# Reading the interface between a nanobody and a LuxR-type domain

An arginine sits in a helix near the start of the target's chain, far in sequence from most of the binding site. Like any arginine, it offers a positive charge, a long flexible stem and a backbone that can form hydrogen bonds. The target is an HTH luxR-type domain-containing protein from Pseudonocardiaceae, and the binder is a nanobody. All structures and outcomes here come from a predictive model, and real binding may differ.

Target sequence: MNTWGLSAEGCTREQGLAALSDQQRAVLRCLARGLADHEIARVLAVSQRQVGAVVTEILRALDLRDRMAAVVFAHETGIIRLPVPGGPG

Starting nanobody: QVQLVESGGGLVQPGGSLRLSCAASGRIPKSEKNNWVRQPPGKGLEWVSGIKGFLLKPTYADSVEGRFTIIRDNDKKMVYLQMTSLKTEDTAVYYCARTNYRRYESEYEGQGTQVTVSS

Computed backbone of the complex, before any changes:
């Protein structure tokens, strides 16, 4: 079970994580594994500009201030171990 | 804002050891988790290790498990990263970070400490 608050007061992490699109979740997992934007772009077959835009969407959706916060959040909550489309864990 | 100051980096040969320190400017609340994150040259931010301040087991990235140990000393308000069996791929700037788990707010203000593993 994930607990994550939405800006609307007290949505659980499960609700916040479940609300990410498949692309957003894939980018978050790559980001949390230490991939640079060009590596994420290559792995996911998207442009670097798209990677940056998706990161911004993730930060807003999860109420995180920057990329380091996202990396730490992913590991503290176990999100990196959750299933993502087309990949393990 | 909380000030976190990393230190202990340096130049070391492969197989060597270093201990990084993270000093906080205030007390470390029990509910906050301390983390080490690194950034190798030209790469993104890679989470290395984390420890919650009151009772949780330390956790490690697969790439460092068995070689690195995170240590929290509440009396000294310090968090350490003991690194052994260092490899060239461990070369990076190392940052410490704190996260309020209940609020999902992160604090990290340090400039990092450079670790260079090279012959």
């Amino acid at each position: 079970m994930n607990t994550w608050g939405l800006s609307a007061e007290g949505c659980t992490r499960e609700q916040g994580l479940a609300a990410l699109s498949d692309q957003q979740r894939a980018v978050l997992r790559c980001l949390a594994r230490g991939l640079a934007d060009h590596e994420i772009a290559r792995v996911l077959a998207v442009s670097q500009r798209q990677v940056g835009a998706v990161v911004t969407e993730i930060l807003r959706a999860l109420d995180l201030r920057d990329r380091m916060a996202a990396v730490v959040f992913a590991h503290e909550t176990g999100i990196i171990r959750l299933p993502v489309p087309g990949g393990p864990g | 804002q909380v000030q976190l100051v990393e230190s202990g980096g340096g130049l070391v040969q492969p197989g060597g050891s270093l201990r990084l320190s993270c000093a906080a400017s205030g007390r470390i609340p029990k509910s906050e988790k301390n983390n080490w994150v690194r950034q190798p040259p030209g790469k993104g931010l890679e989470w290395v290790s984390g420890i919650k301040g009151f009772l949780l087991k330390p956790t490690y990235a697969d790439s460092v498990e068995g070689r690195f140990t995170i240590i929290r000393d509440n009396d000294k308000k310090m968090v350490y990263l003991q690194m052994t069996s260092l490899k060239t791929e461990d070369t990076a700037v190392y940052y410490c970070a704190r996260t309020n788990y209940r609020r999902y707010e992160s604090e990290y203000e340090g400039q990092g400490t450079q670790v260079t593993v090279s012959s």

Residues are numbered sequentially along each chain, not by an antibody scheme, and our arginine is target Arg13. At the start, binder Leu45 and Tyr95 rest against target Met68, binder Trp47 against His75, and binder Tyr104 against Phe73. Binder Lys33, Asn35 and Thr99 gather around target Glu76. We compare each design with the incumbent, the best so far.

## The third binding loop and its surroundings

The first design carries S106G in CDR3, the nanobody's third binding loop, and predicted affinity holds steady. Neither serine nor glycine keeps a contact with the target, so the lost hydroxyl probably contributes little. The pose shifts and binder Ala97 meets target Met68, but the starting design remains the incumbent.

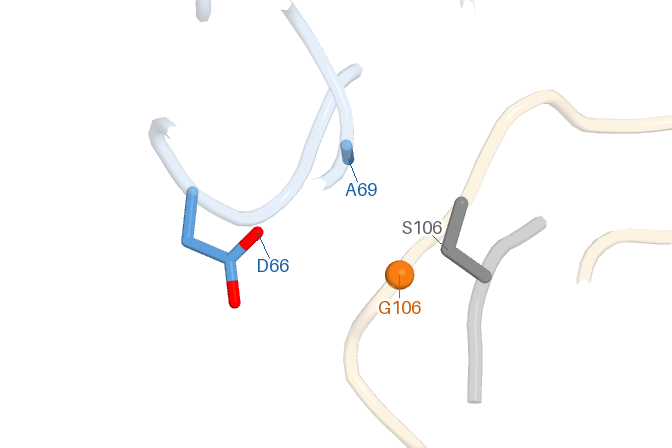
S106G near target Asp66 and Ala69, with the old side chain in gray, the new in orange and target residues in blue. Dashes in these pictures mark polar contacts in a single prediction; the text follows the consensus of the predictions, so the two can differ.

N35W, just after CDR1, and Y104L, in CDR3, are together predicted to be harmless. Binder Trp35 trades asparagine's hydrogen bond to target Glu76 for packing against Val72 and Glu76. Leu104 lies against Glu76 where tyrosine lay against Phe73. Binder Arg103 gains a backbone hydrogen bond to target Arg13, while Thr99 loses its bond to Glu76. Gains and losses may cancel, and neither mutation is kept.

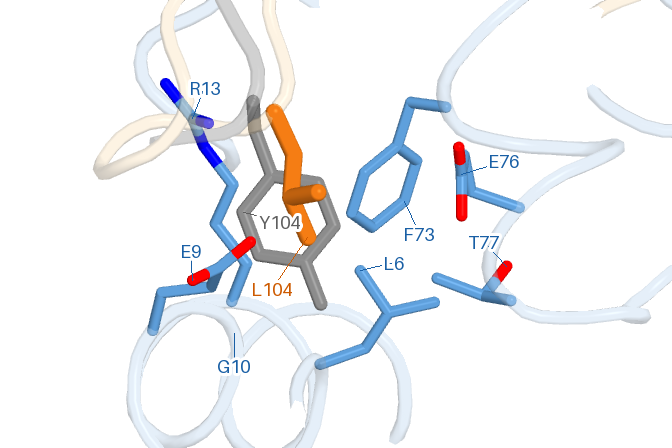
Y104L with target residues including Arg13, Phe73 and Glu76.

With Y101Q and E107D, both in CDR3, predicted affinity rises. Binder Tyr101 only grazed target Glu76, and Glu107 only grazed Arg65. In a shifted pose, Gln101 forms a backbone-to-backbone hydrogen bond with target Arg13. Asp107 makes a salt bridge to that arginine, hydrogen-bonds to the backbone of target Arg65, and packs against Arg65 and Ala69. The shorter acid plausibly holds its charge where both partners can reach it, although we cannot separate the mutations here. This design becomes the incumbent.

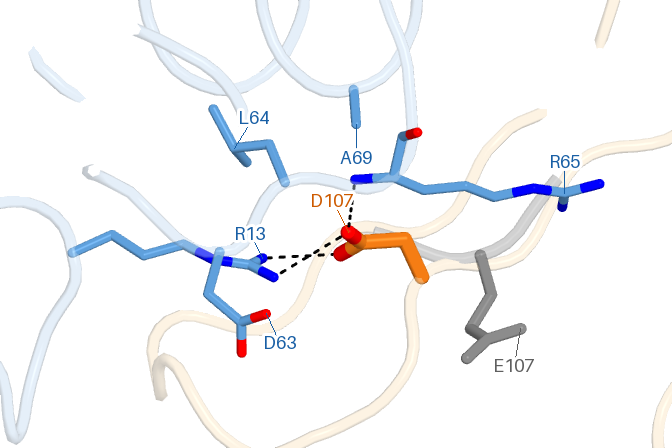
E107D among target Arg13, Arg65 and Ala69, with the old binder laid onto the new pose.

Q101T leaves computed binding about level. Threonine makes the same backbone hydrogen bond with target Arg13 as glutamine, which suggests that this contact does not need the amide side chain. The incumbent keeps Gln101.

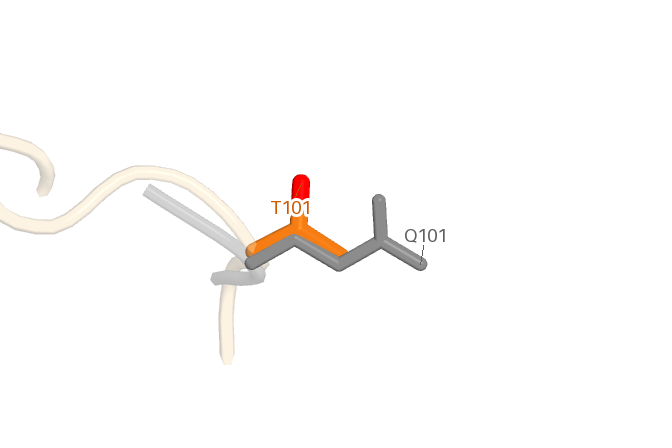
Q101T, with no target residue close enough to draw.

R103D reverses a charge in CDR3 and is predicted to be harmless. Binder Arg103 lay against target Arg13 and hydrogen-bonded to the backbone of Ala61, whereas aspartate finds no lasting partner. Those contacts may be worth little, or the return of binder Thr99's bond to target Glu76 may compensate. Arg103 stays.

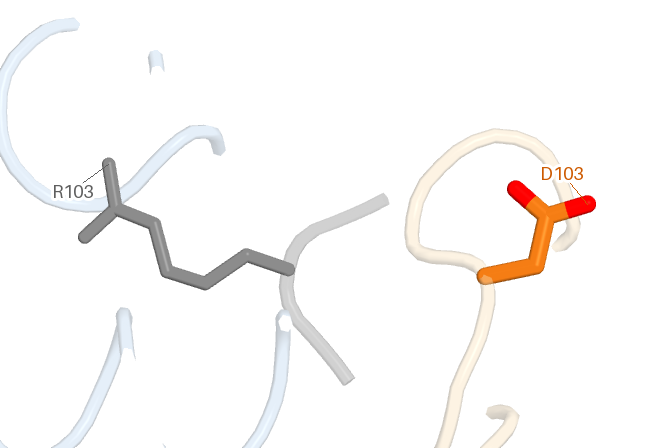
R103D, with the old binder overlaid on the new pose and no target residue near enough to show.

## The surface facing Val72 and Glu76

Computed binding goes down when N35R is combined with the CDR3 mutation N100Y. Binder Arg35 still touches target Val72 and replaces the hydrogen bond to Glu76 with a salt bridge. Tyr100, however, loses the backbone hydrogen bond that Asn100 made to target Arg13. The pose shifts, and binder Ala97 leaves Met68. Either mutation could be responsible, and both are dropped.

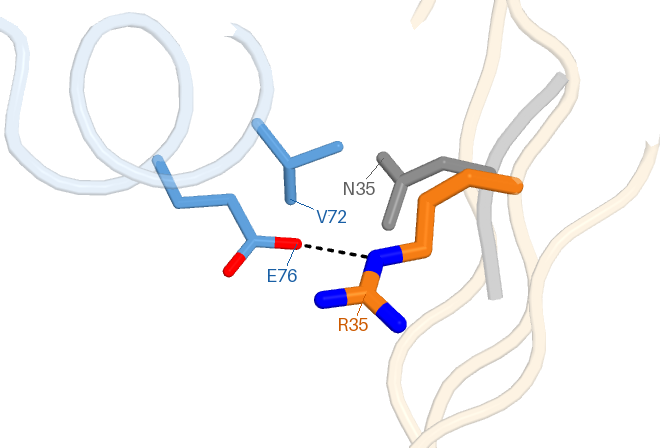
N35R beside target Val72 and Glu76.

The next design pairs N35Q with E105I in CDR3, and predicted affinity falls. Binder Gln35 preserves asparagine's contacts with target Val72 and Glu76, and Ile105 packs against Arg13, which glutamate only brushed. The pose moves and binder Ala97 parts from Met68, but the contacts at the mutated positions do not explain the decline. The incumbent stands.

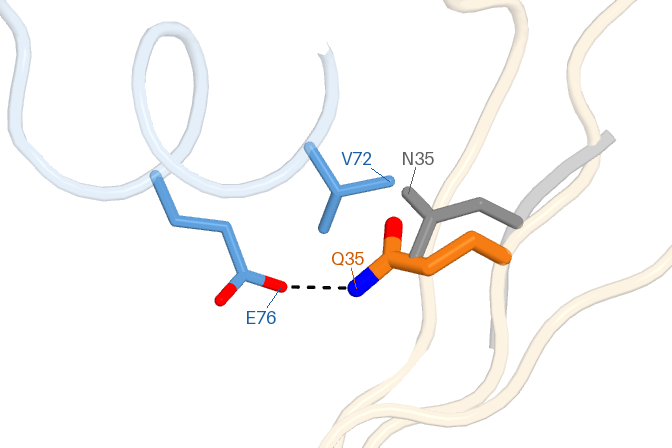
N35Q with target Val72 and Glu76.

N35Q together with R102K is predicted to be harmful. This time binder Gln35 touches target Val72 without bonding to Glu76, and Lys102 loses arginine's faint contact with Arg13. Both Gln35 designs fare worse, hinting that the longer amide fits poorly, though neither tests it alone. The pair is set aside.

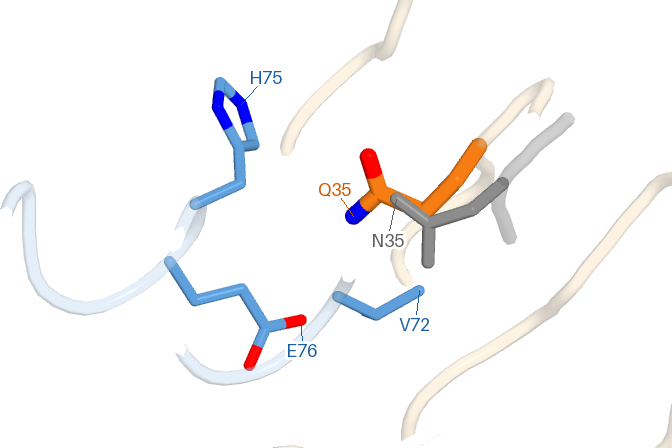
N35Q near target Val72, His75 and Glu76.

## Where CDR3 meets the target helices

R103Y makes little difference to predicted affinity. Tyrosine gives up the binder arginine's contacts with target Arg13 and Ala61, while neighbouring Tyr104 settles against Arg13. Basic, acidic and aromatic residues thus perform similarly at position 103, which appears permissive. The incumbent is unchanged.

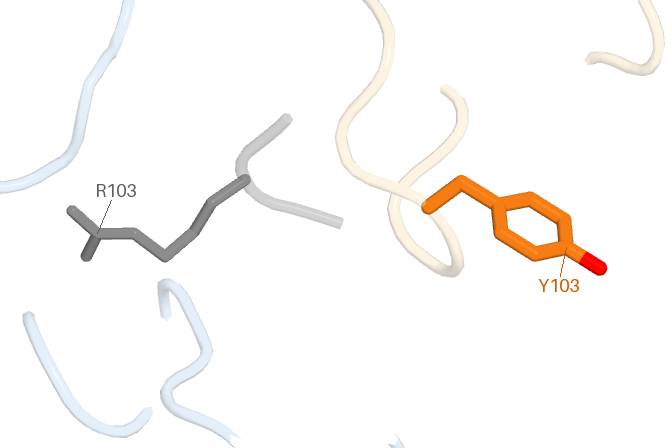
R103Y, with the old binder superimposed on the new pose and no target residue within drawing range.

With T99I and N100G, computed binding goes up. Binder Thr99 only skimmed the target, whereas Ile99 packs against Ala69, Val72, Phe73 and Glu76. Isoleucine keeps threonine's branched shape but replaces the hydroxyl with more hydrocarbon, which should suit this largely nonpolar helical face. Gly100 retains the backbone hydrogen bond to target Arg13, and binder Glu105 gains one. Glycine's flexibility may help the loop settle, but the credit belongs to the pair, and both enter the new incumbent.

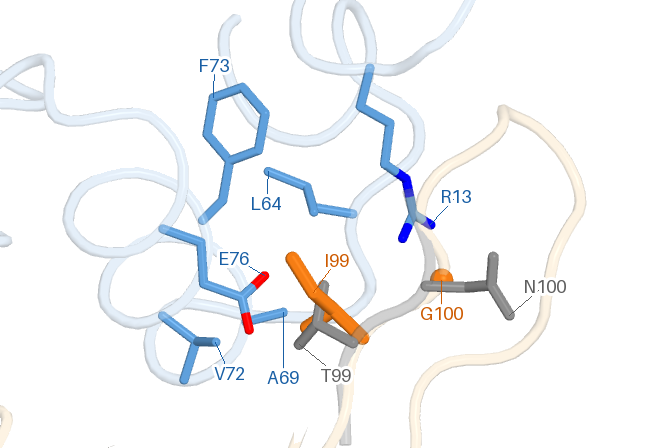
T99I and N100G with target residues including Arg13, Ala69, Val72, Phe73 and Glu76.

N35T with D107F is predicted to be very harmful. Binder Thr35 reaches target Val72 but makes no hydrogen bond to Glu76. Phe107 lies against target Met68, Ala69 and Val72, giving up the salt bridge to Arg13 and the bond to Arg65's backbone, and binder Ile99 loses contact with Ala69. Extra nonpolar packing seems a poor substitute for these polar links. Neither mutation is kept.

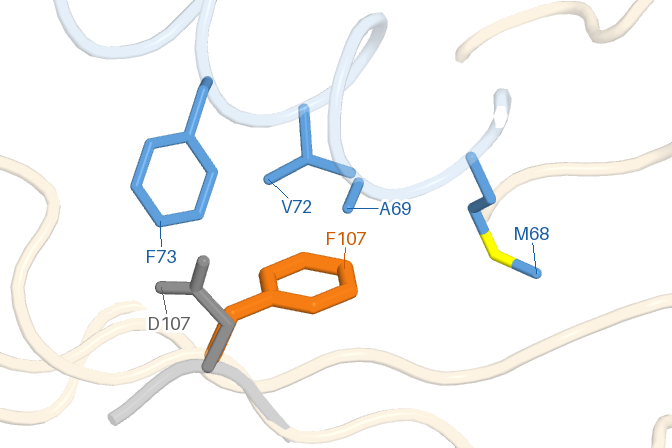
D107F by target Met68, Ala69, Val72 and Phe73, with the old binder laid onto the new pose.

For G100Q with D107A, predicted affinity falls steeply. Binder Gln100 still bonds to target Arg13 through its backbone, but Ala107 merely touches Ala69, having no carboxylate for Arg13 or Arg65. Binder Gln101 and Arg103 also lose their hydrogen bonds to the target. The aspartate may organize the wider loop, or replacing glycine may strain it. The incumbent keeps both.

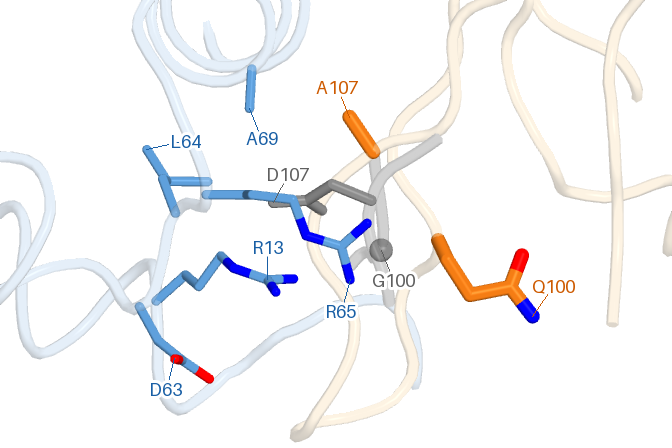
D107A and G100Q near target Arg13, Arg65 and Ala69.

## The CDR1 side and the middle of CDR3

N35R now appears alone, and computed binding goes down sharply. Binder Arg35 keeps the contact with target Val72 and forms a salt bridge to Glu76 in place of the hydrogen bond. Meanwhile binder Lys33 stops packing against Glu76, Ile99 leaves Phe73, and Glu105 loses its bond to Arg13. A long cation here may disturb its neighbours, so a new salt bridge need not be a net gain. Size alone is an unlikely explanation, since tryptophan was tolerated in an earlier pairing. Asn35 stays.

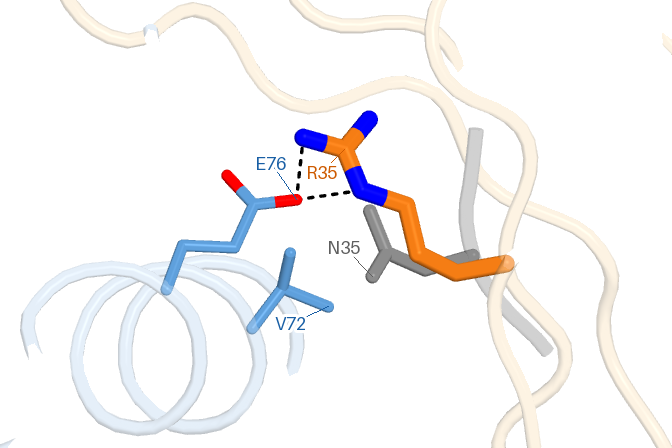
N35R facing target Val72 and Glu76.

Combining K33Y in CDR1 with R102N is predicted to be harmful. Binder Tyr33 still rests on target Glu76 but cannot reproduce lysine's salt bridge. Asn102 only grazes Arg13, whereas the longer arginine hydrogen-bonded to the backbone of target Gly10. Binder Asp107 also loses contacts with Arg65. Any of these losses could matter, and the design is set aside.

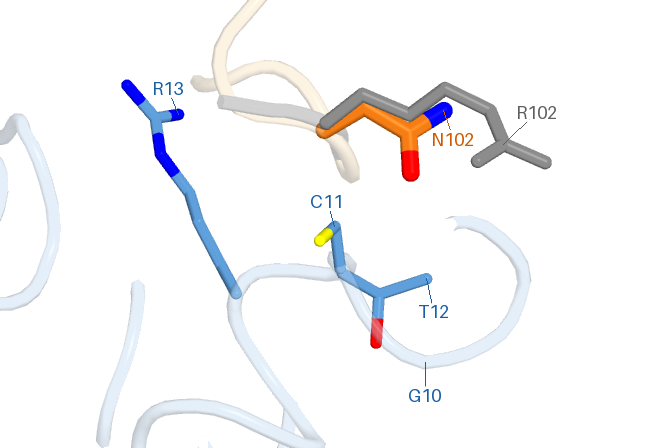
R102N alongside target Gly10, Cys11, Thr12 and Arg13.

Y104G removes an aromatic side chain from CDR3, and predicted affinity rises. Binder Tyr104 made only glancing contact with target Glu9 and Asp63. Gly104 hydrogen-bonds to Asp63 through its backbone, and binder Arg102 gains packing against Thr12. This single mutation earns the credit, probably because glycine lets the main chain turn closer to the target's loop. It joins the incumbent.

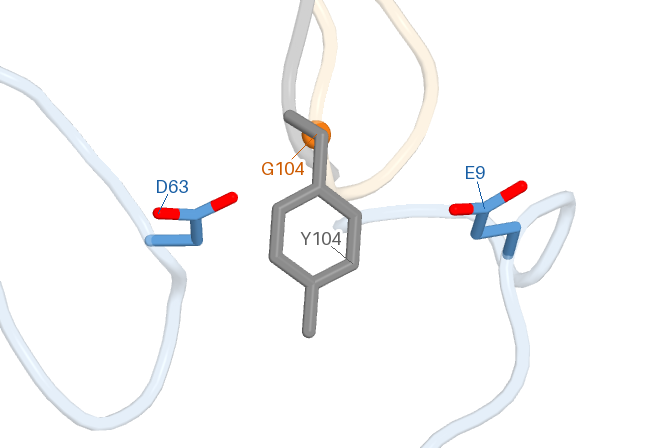
Y104G near target Glu9 and Asp63.

## Around Arg13 and Glu76

With G100D and D107E, computed binding goes down a long way. Binder Asp100 keeps the backbone bond to target Arg13. Glu107 keeps the salt bridge and the bond to Arg65's backbone, but loses its own backbone bond to Arg65 and its packing against Ala69. Binder Lys33 loses its salt bridge, and Ile99 slips off target Phe73. The longer acid may displace the loop, though losing Gly100 could also be costly. Both mutations are dropped.

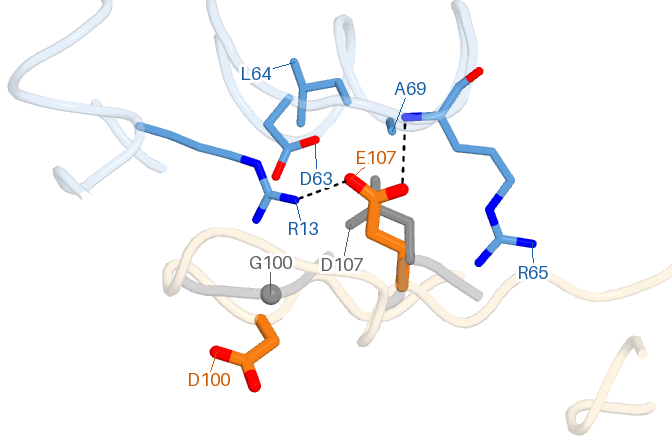
D107E and G100D with target Arg13, Asp63, Arg65 and Ala69.

K33L paired with Q101W is predicted to be strongly harmful. Neither new residue holds a contact with the target, so Lys33's salt bridge to Glu76 and Gln101's backbone bond to Arg13 disappear. Binder Arg102 also lets go of target Gly10 and Thr12. Leucine lacks the charge, and tryptophan may be too bulky for this loop conformation, but their shares are unknown. The incumbent stands.

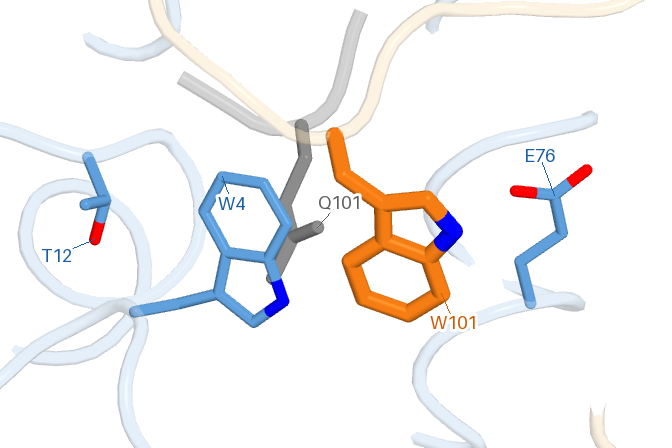
Q101W with target Trp4, Thr12 and Glu76.

## The whole interface

The best design overall carries T99I, N100G, Y101Q, Y104G and E107D. Its predicted binding is far better than that of the start, and its interface is modelled with confidence.

Final nanobody: QVQLVESGGGLVQPGGSLRLSCAASGRIPKSEKNNWVRQPPGKGLEWVSGIKGFLLKPTYADSVEGRFTIIRDNDKKMVYLQMTSLKTEDTAVYYCARIGQRRGESDYEGQGTQVTVSS

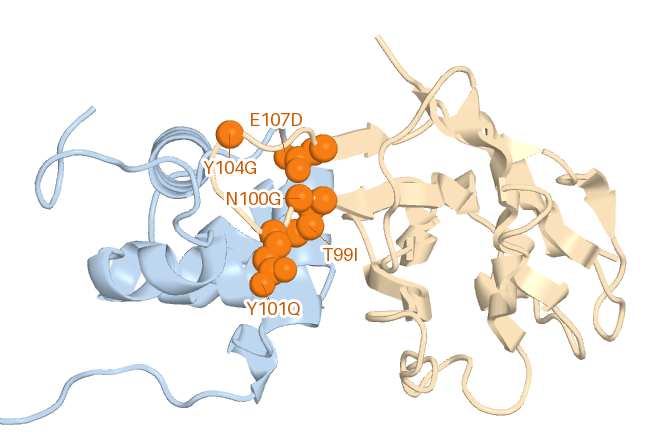
The final complex, with the target pale blue, the binder pale orange and side chains that differ from the start as orange spheres.

The predictions favor a CDR3 that engages target Arg13 through both charge and backbone. Binder Asp107 supplies a short acid that links Arg13 with Arg65, while positions 100, 101 and 105 supply main-chain hydrogen bonds. The favored loop has glycine at 100 and 104, and a modest polar residue, glutamine or threonine, at 101. Position 103 tolerates variety.

On the target's helical face, the predictions favor nonpolar packing: binder Ile99 against Ala69, Val72 and Phe73, and binder Val37, Leu45, Tyr95 and Ala97 around Met68. Target Glu76 is well served by lysine at binder position 33 and a short neutral amide at 35.

The clearest thing to avoid is arginine at binder position 35. Paired mutations also argue, less directly, against glutamine or threonine there, against large aromatics at 101, and against replacing Lys33, Gly100 or Asp107, even when the substitute for Asp107 is another acid.